# A nanobody at the helix and strand of a VOC family protein

A glutamate sits on a loop just past the end of a helix in this target, a bacterial VOC family protein. On one side of it is a lysine, and on the other lie hydrophobic helix residues and a nearby β-strand.

Target sequence: MEFFSTVHFISGHHLDVIIEADNLEAAVQWWQEQLSQEKPVLAWRGFSPKRPVVINTENVAYVDSIERARPETELRHPTPFGTP

Starting nanobody (VHH): QVQLVESGGGSVQAGGSLRLSCAASGSISSIKRMGWYRQAPGKQRELVAAITSSGKTYYADFVKGRFTISRDNAKNTVYLQMNSLKPEDTAVYYCKAVQINNDPTLRLYRYWGQGTQVTVSS

Co-folded model of the target and the binder:
């Protein structure tokens, strides 16, 4: 499943990203694990097309708005590689 | 709030050893990572070593097996064992802690110690 997340930076800027997880608890735990490491986090922006983004955790203040992408995202017009 | 107190700095000859300690106190639940950074005069602060609450460790490339980070959970203290010290290791060493609260947002709090001077003479 895909989950929306809002990454808030120390600068005051924010970035809305997408991550994959099995459920809400797994999505929260995934963020805790990623933010606990001394490595950049790879996440995604957009759906058509998905664009990778790399997040430097040293610049992160908080992550909120972790929520399941609704089933309606599965009913959205498919990517250029799918059929309508 | 979290307070960090470093100790163990000092002067040694090249090839010598020092052991740094960083004791954490205050609201220490949910600390997810602790580590050591250093800053030499005129340089940017750089990671030396870090350890997560699960025990995973990270080292900067310049460490090259000379330093070892460890943690005593009972004392909420991390240690940096520094062996085979070189003059280029001369810096102020800072302890850092990263706390992640989940309520209801994943908020990161970053705490720094005051620093401890390490001086390595040739």
């Amino acid at each position: 499943m895909e989950f929306f997340s809002t990454v808030h930076f120390i600068s005051g800027h924010h970035l809305d990203v997408i991550i994959e997880a099995d459920n809400l608890e797994a999505a929260v735990q995934w963020w805790q694990e990623q933010l606990s490491q001394e490595k950049p986090v790879l996440a995604w922006r957009g759906f058509s097309p998905k664009r990778p983004v790399v997040i430097n955790t040293e610049n992160v203040a908080y992550v909120d708005s972790i929520e399941r992408a609704r089933p309606e995202t599965e009913l959205r017009h498919p990517t250029p590689f799918g059929t309508p | 709030q979290v307070q960090l107190v470093e100790s163990g700095g000092g002067s040694v000859q090249a090839g010598g050893s020092l052991r740094l300690s960083c004791a954490a106190s205050g609201s220490i639940s949910s600390i997810k990572r602790m580590g050591w950074y250093r800053q030499a005069p005129g340089k940017q602060r750089e990671l030396v070593a870090a350890i997560t609450s699960s025990g995973k460790t990270y080292y900067a490339d310049f460490v090259k097996g000379r330093f070892t980070i460890s943690r005593d959970n009972a004392k909420n203290t991390v240690y940096l064992q520094m062996n085979s010290l070189k003059p280029e290791d001369t810096a102020v060493y800072y302890c850092k802690a990263v706390q992640i609260n989940n309520d209801p947002t994943l908020r990161l709090y970053r705490y720094w110690g005051q620093g401890t001077q390490v001086t390595v003479s040739s």

Numbering is sequential along each chain, with no antibody scheme applied. The structures, and every gain, loss or tie described here, were computed rather than measured.

That glutamate, Glu38, initially met the binder's Arg33 in CDR1, Tyr37 in the framework, and Ala50 and Tyr58 in CDR2. The binder's CDR3 ran along target strand residues Ala61 to Asp64 and rested against the helix carrying Val28, Trp31 and Leu35. Each round made one substitution in the reference, meaning the best design so far.

## The strand and the Glu38 loop

Round 1 tried R107L in CDR3, where the arginine lay against the target's Tyr62. Basically, R107L pushed predicted binding downward. The variant had no reliable pose, so its contacts could not explain the loss, and the starting design remained the reference.

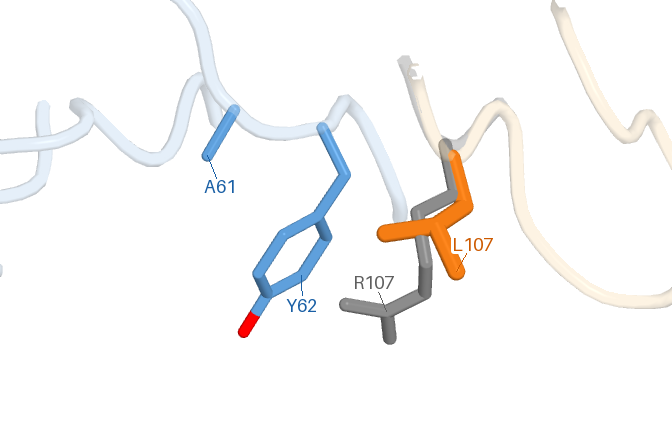
R107L near target Ala61 and Tyr62, with the old side chain in gray, the new one in orange and target residues in blue. Dashes in these pictures mark polar contacts in a single prediction; the discussion ignores those that don't recur across predictions.

Round 2 made R33K in CDR1. The arginine formed a salt bridge with target Glu38, packed along Ser36 to Glu38, and hydrogen-bonded to the backbone of Leu35, Ser36 and Gln37. In the R33K variant, modelled recognition of the target was intact. Lysine kept the salt bridge and the bond to Gln37, which apparently sufficed even though binder Tyr37 lost its hydrogen bond to Glu38. A tie left the reference unchanged.

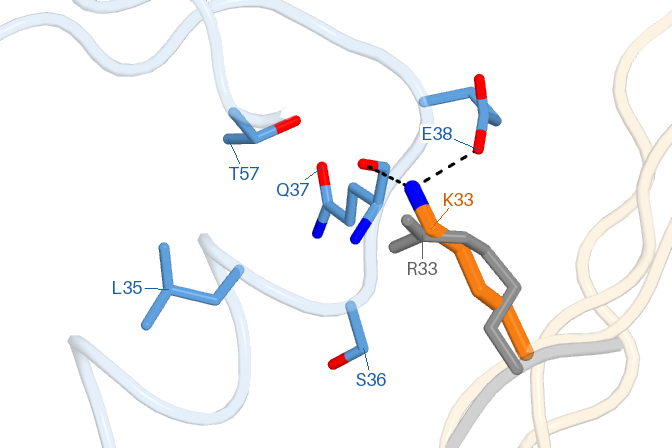
R33K with target Leu35, Ser36, Gln37, Glu38 and Thr57.

Round 3 introduced V98L near the base of CDR3, where valine had no steady contact with the target. The thing to know about V98L is that it greatly strengthened the predicted interaction. Leucine reached target Ser36 and Glu38, while binder Arg33 stopped packing against Ser36. The extra carbon probably filled space that valine had been too short to reach. This variant became the reference.

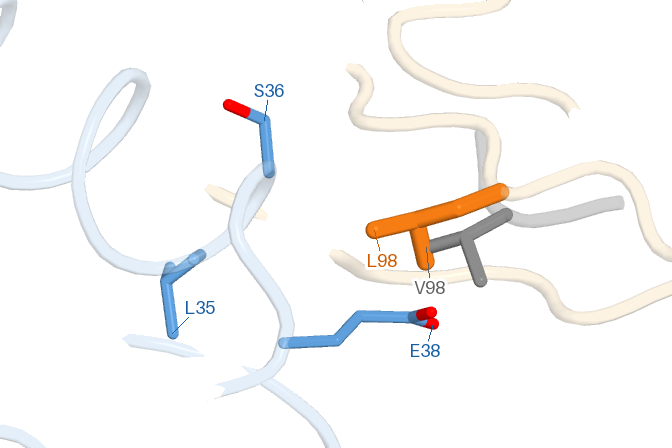
V98L with target Leu35, Ser36 and Glu38.

## CDR3 along the strand and helix

Round 4 tested L108Y. The binder's leucine rested on target Leu35, and its backbone hydrogen-bonded to that of Ala61. The substitution drove computed binding sharply downward, and no convincing pose emerged. With the main chain held against the strand, there may have been too little room for a ring beside the helix. Leu108 stayed.

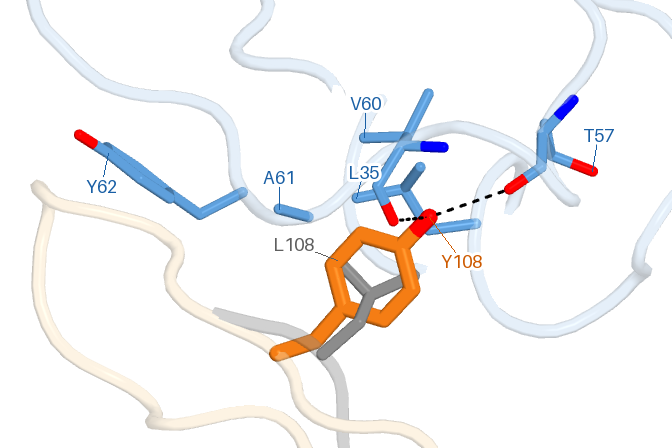
L108Y with target Leu35, Thr57, Val60, Ala61 and Tyr62.

Round 5 returned to R107L, now alongside Leu98, with the arginine still lying on target Tyr62. Predicted recognition was again poorer, and the reference kept its arginine. This time there was a pose, in which leucine also packed against Tyr62. Binder Leu108 gained contact with target Val60, while binder Leu106 lost Val28. A small shift of the loop may have been responsible, but these contacts gave no clear explanation.

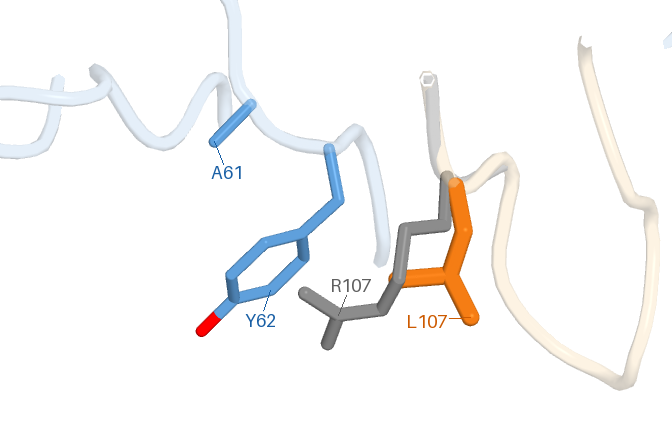
R107L in the Leu98 background, with target Ala61 and Tyr62.

Round 6 made L108F, replacing the leucine that touched target Leu35 and paired with the Ala61 backbone. It greatly weakened the modelled interaction and was dropped. No dependable pose was found here either. Since phenylalanine fared like tyrosine, the bulk and shape of the ring were a likelier problem than the hydroxyl.

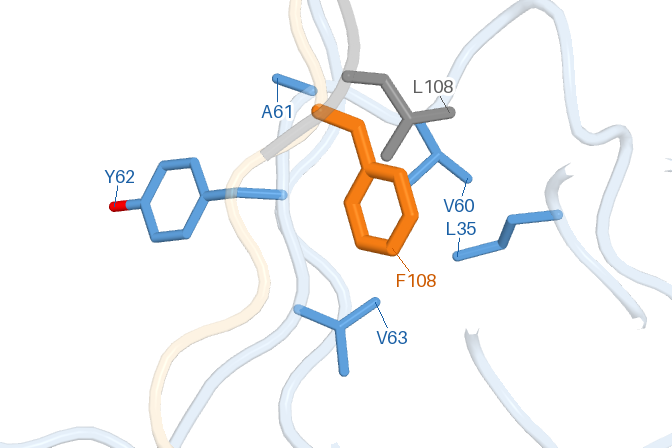
L108F with target Leu35 and Val60 through Val63.

Round 7 tried L106I. This CDR3 leucine nestled against Val28, Trp31 and Gln32 of the target helix and made a main-chain hydrogen bond with Val63. Basically, predicted binding went nowhere, and the reference stood. Isoleucine preserved those contacts and added target Ile66. Farther off, binder Lys56 gained a salt bridge to target Glu33, and binder Tyr58 lost contact with target Lys39. The patch seemed to accept either branching pattern in a hydrophobic side chain of this size.

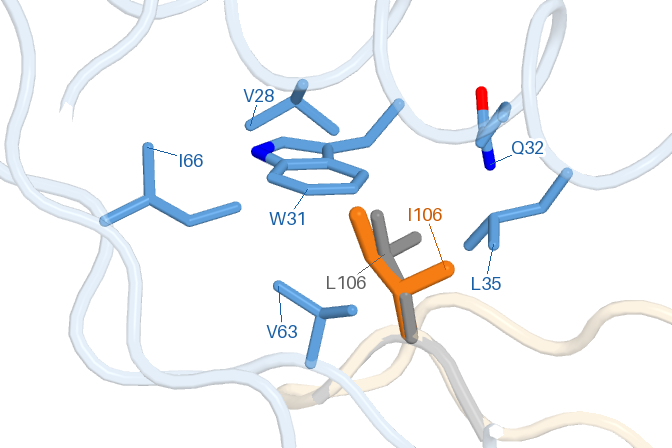
L106I with target Val28, Trp31, Gln32, Leu35, Val63 and Ile66.

Round 8 put L106A at the same position, where leucine covered target Val28, Trp31 and Gln32. In the L106A variant, computed recognition was far poorer, and the binder could not be placed with confidence. A methyl group presumably left most of the hydrophobic patch uncovered. Leu106 was retained.

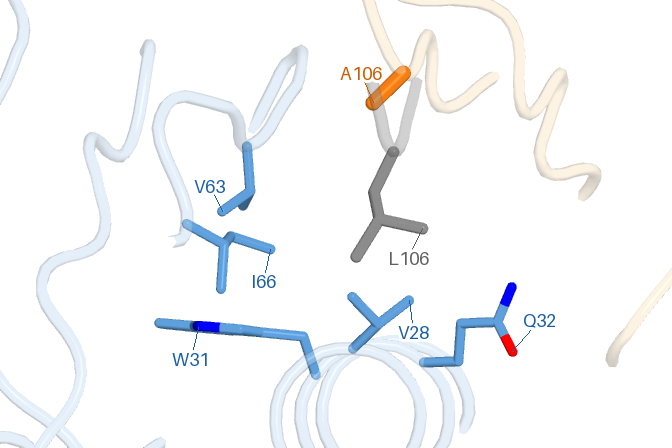
L106A laid onto the reference pose, with target Val28, Trp31, Gln32, Val63 and Ile66.

Round 9 tested R110P toward the end of CDR3, where the arginine hydrogen-bonded to the backbone of target Thr57 and Val60. The predicted interaction weakened severely, leaving no trustworthy pose, and the substitution was discarded. Proline cannot donate hydrogen bonds, and it also restricts the main chain. This round alone could not separate those effects.

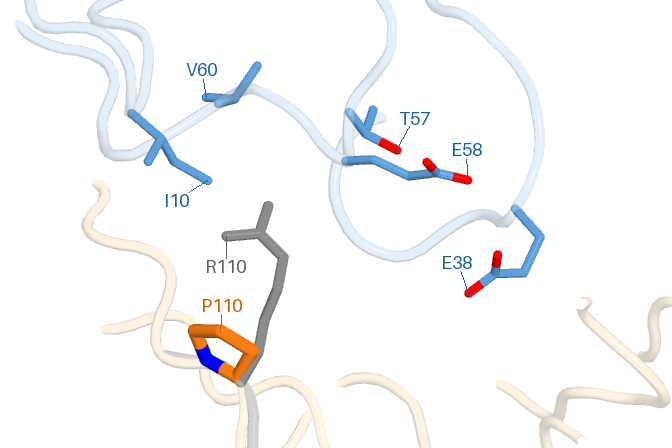
R110P with target Ile10, Glu38, Thr57, Glu58 and Val60.

## The helix face and the loop beyond it

Round 10 made L98M, exchanging the leucine that packed against target Ser36 and Glu38. This pushed modelled binding downward, so leucine stayed. Methionine touched the same residues, and the contacts alone did not account for the difference. Perhaps the flexible, unbranched chain filled the space less snugly or cost more to hold still.

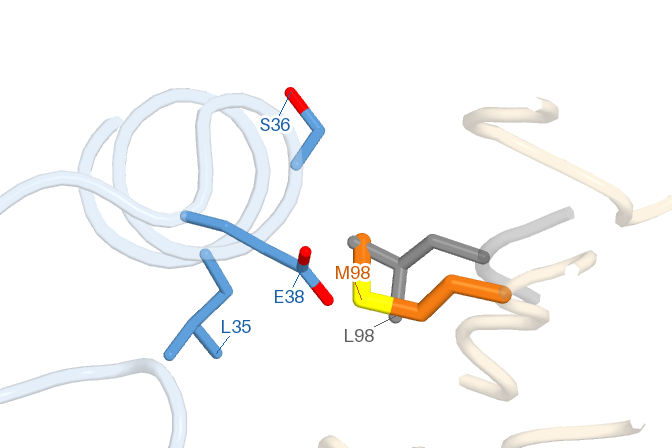
L98M with target Leu35, Ser36 and Glu38.

Round 11 tried L106Q, again at the leucine lying on target Val28, Trp31 and Gln32. Predicted recognition was poorer in this variant, and it was set aside. Glutamine kept the main-chain bond to Val63, packed against that residue and hydrogen-bonded to Gln32, but it gave up the packing on the helix. Taken with isoleucine and alanine, this suggested that the position needed both size and hydrophobicity.

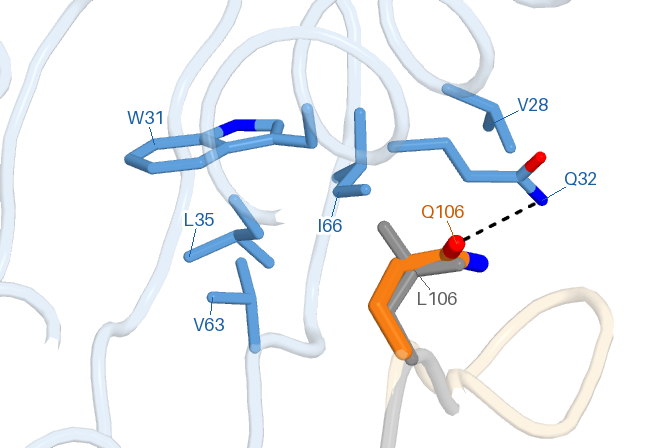
L106Q with target Val28, Trp31, Gln32, Leu35, Val63 and Ile66.

Round 12 introduced Y58D in CDR2, where the tyrosine leaned on target Lys39. The thing to know about Y58D is that it strengthened the computed interaction. Aspartate formed a salt bridge with Lys39, so pairing the lysine's charge was probably worth more than laying a ring against it. The design with Leu98 and Asp58 became the reference.

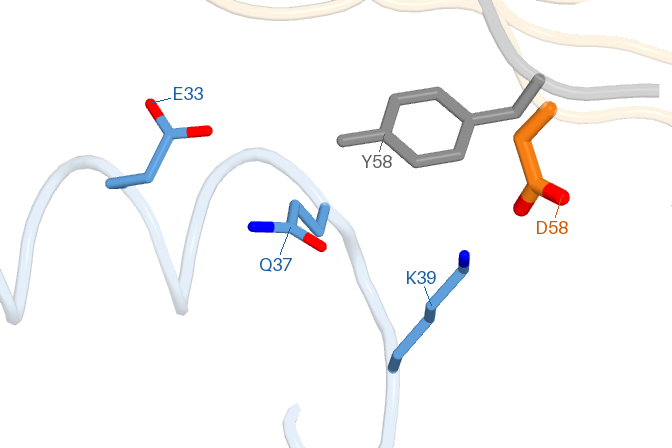
Y58D with target Glu33, Gln37 and Lys39.

Round 13 tested R33H. In this reference, the binder's arginine packed along target Ser36 to Glu38, bonded to the Gln37 backbone and paired with the charge of Glu38. Predicted binding moved downward, and Arg33 was kept. Histidine retained only packing against Glu38, while binder Arg110 picked up a salt bridge to Glu38 and contact with target Glu58. Unlike lysine, the ring made no hydrogen bond to the end of the helix, which may have been the costly omission.

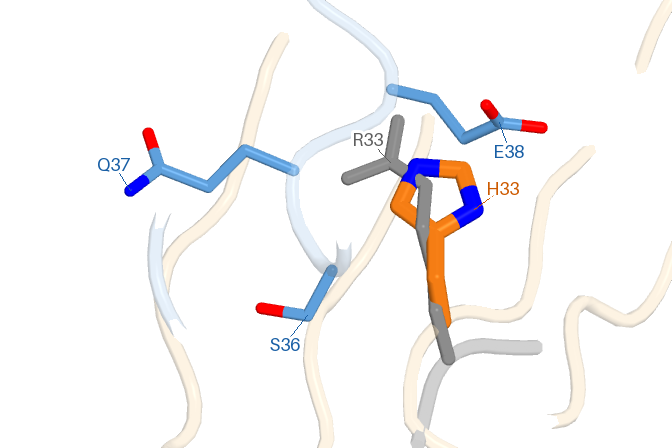
R33H with target Ser36, Gln37 and Glu38.

## The CDR3 turn and the polar contacts

Round 14 made P104G in the turn of CDR3, where proline had no steady contact with the target. In the P104G variant, modelled recognition was better. Glycine made no steady contact either, so the interface offered no direct explanation. A freer backbone may have let the following residues settle more easily against the strand and helix. Gly104 joined Leu98 and Asp58 in the new reference.

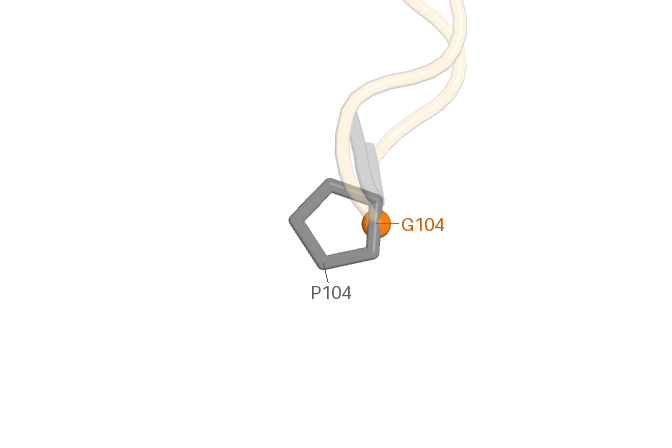
P104G, with no target residue close enough to be drawn.

Round 15 tried R110M, replacing the arginine that bonded to the backbone of target Thr57 and Val60. It greatly weakened the predicted interaction and was not adopted. Methionine only grazed target Glu38, and a hydrogen bond from binder Tyr37 to Glu38 did not make up the loss. Methionine lacks proline's backbone constraint, so the two results together pointed to the charged, hydrogen-bonding guanidinium group as what mattered.

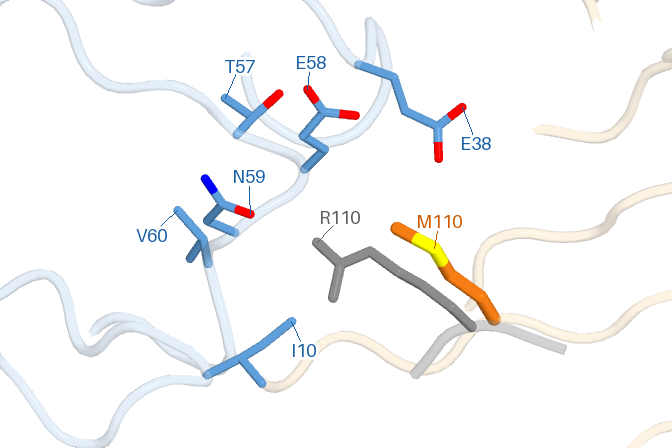
R110M with target Ile10, Glu38 and Thr57 through Val60.

Round 16 tested N102D in CDR3, where asparagine just brushed target Val28 and Gln32. Basically, computed binding stayed put, as did the reference. Aspartate made the same faint contacts, and its charge apparently found neither a partner nor a conflict at this edge of the site.

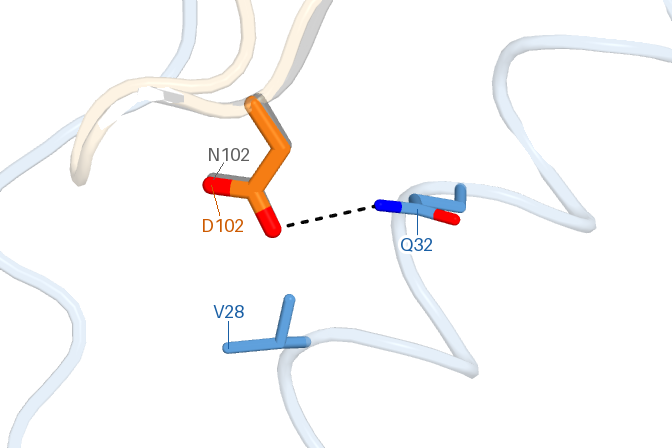
N102D with target Val28 and Gln32.

Round 17 made R33N, at the arginine that packed on target Gln37 and Glu38, bonded to the Gln37 backbone and formed a salt bridge with Glu38. Predicted recognition was intact, and the reference was unchanged. Asparagine lost the salt bridge but still packed against Glu38 and hydrogen-bonded to the Ser36 backbone, while binder Thr52 came against Gln37. Arginine, lysine and asparagine all bonded to the backbone at the helix end, whereas histidine did not, so that bond seemed to matter more than charge.

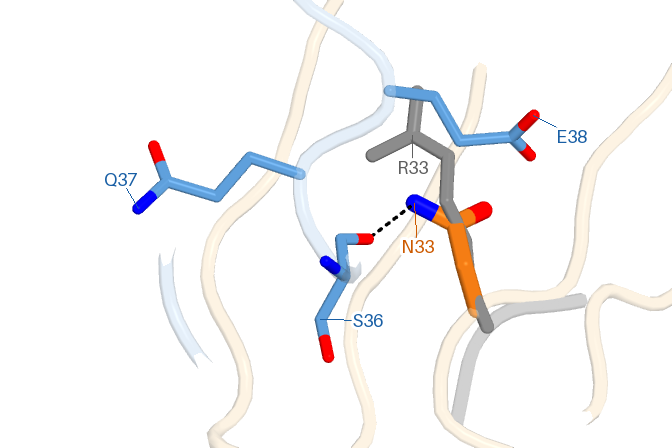
R33N with target Ser36, Gln37 and Glu38.

Round 18 tried N102F, at the asparagine in glancing contact with target Val28 and Gln32. It left the modelled interaction about where it was, and Asn102 stayed. The ring packed against Val28, and binder Arg110 gained a hydrogen bond to the backbone of target Glu58, but binder Arg107 lost contact with Tyr62. These changes may have offset one another, or the position may simply have mattered little.

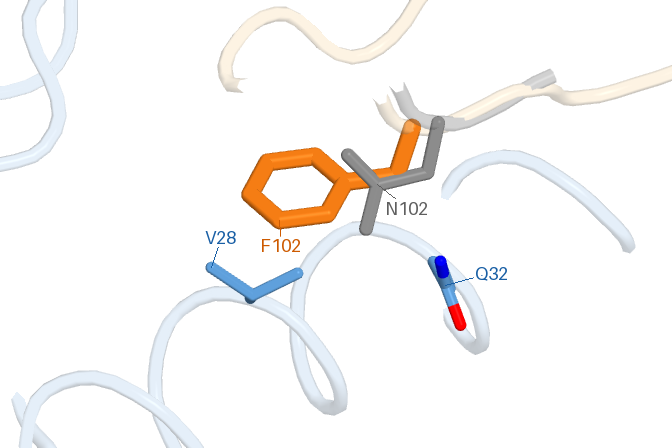
N102F with target Val28 and Gln32.

## The whole interface

The best design was the reference from round 14, carrying V98L, Y58D and P104G. It was predicted to bind far better than the starting nanobody, with a confidently modelled interface.

Final sequence: QVQLVESGGGSVQAGGSLRLSCAASGSISSIKRMGWYRQAPGKQRELVAAITSSGKTDYADFVKGRFTISRDNAKNTVYLQMNSLKPEDTAVYYCKALQINNDGTLRLYRYWGQGTQVTVSS

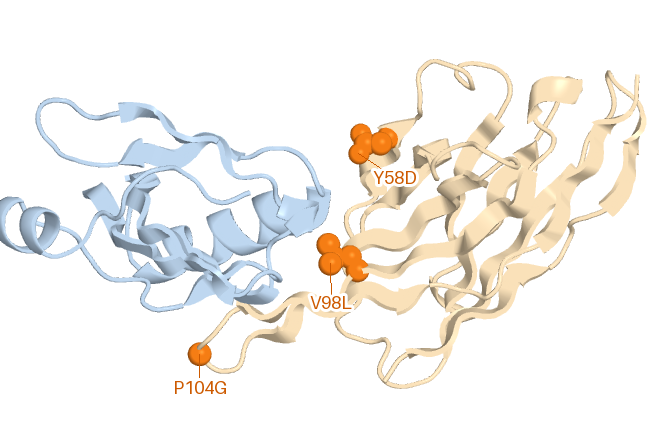
The final complex, with the target in pale blue, the binder in pale orange and the side chains that differ from the start as orange spheres.

The predictions favored a CDR3 that paired its backbone with target Ala61 and Val63 while presenting aliphatic side chains to the helix. Binder position 106 needed leucine or isoleucine against Val28, Trp31 and Gln32, and both alanine and glutamine were poorer. Position 108 favored leucine against Leu35, with aromatic rings to be avoided. At position 98, leucine suited target Ser36 and Glu38 better than valine or methionine.

Around that core, the predictions favored binder Arg110 bonding to the backbone of target Thr57 and Val60, with proline or methionine very costly there. They also preferred arginine to leucine at 107, and aspartate to tyrosine at 58, opposite target Lys39. Position 33 accepted arginine, lysine or asparagine, each bonding to the helix end, but fared worse with histidine. Binder Lys96 also paired with target Glu38 in the final model, though it was never varied. In the turn, position 102 tolerated quite different side chains, and position 104 favored glycine over proline despite having no steady contact with the target.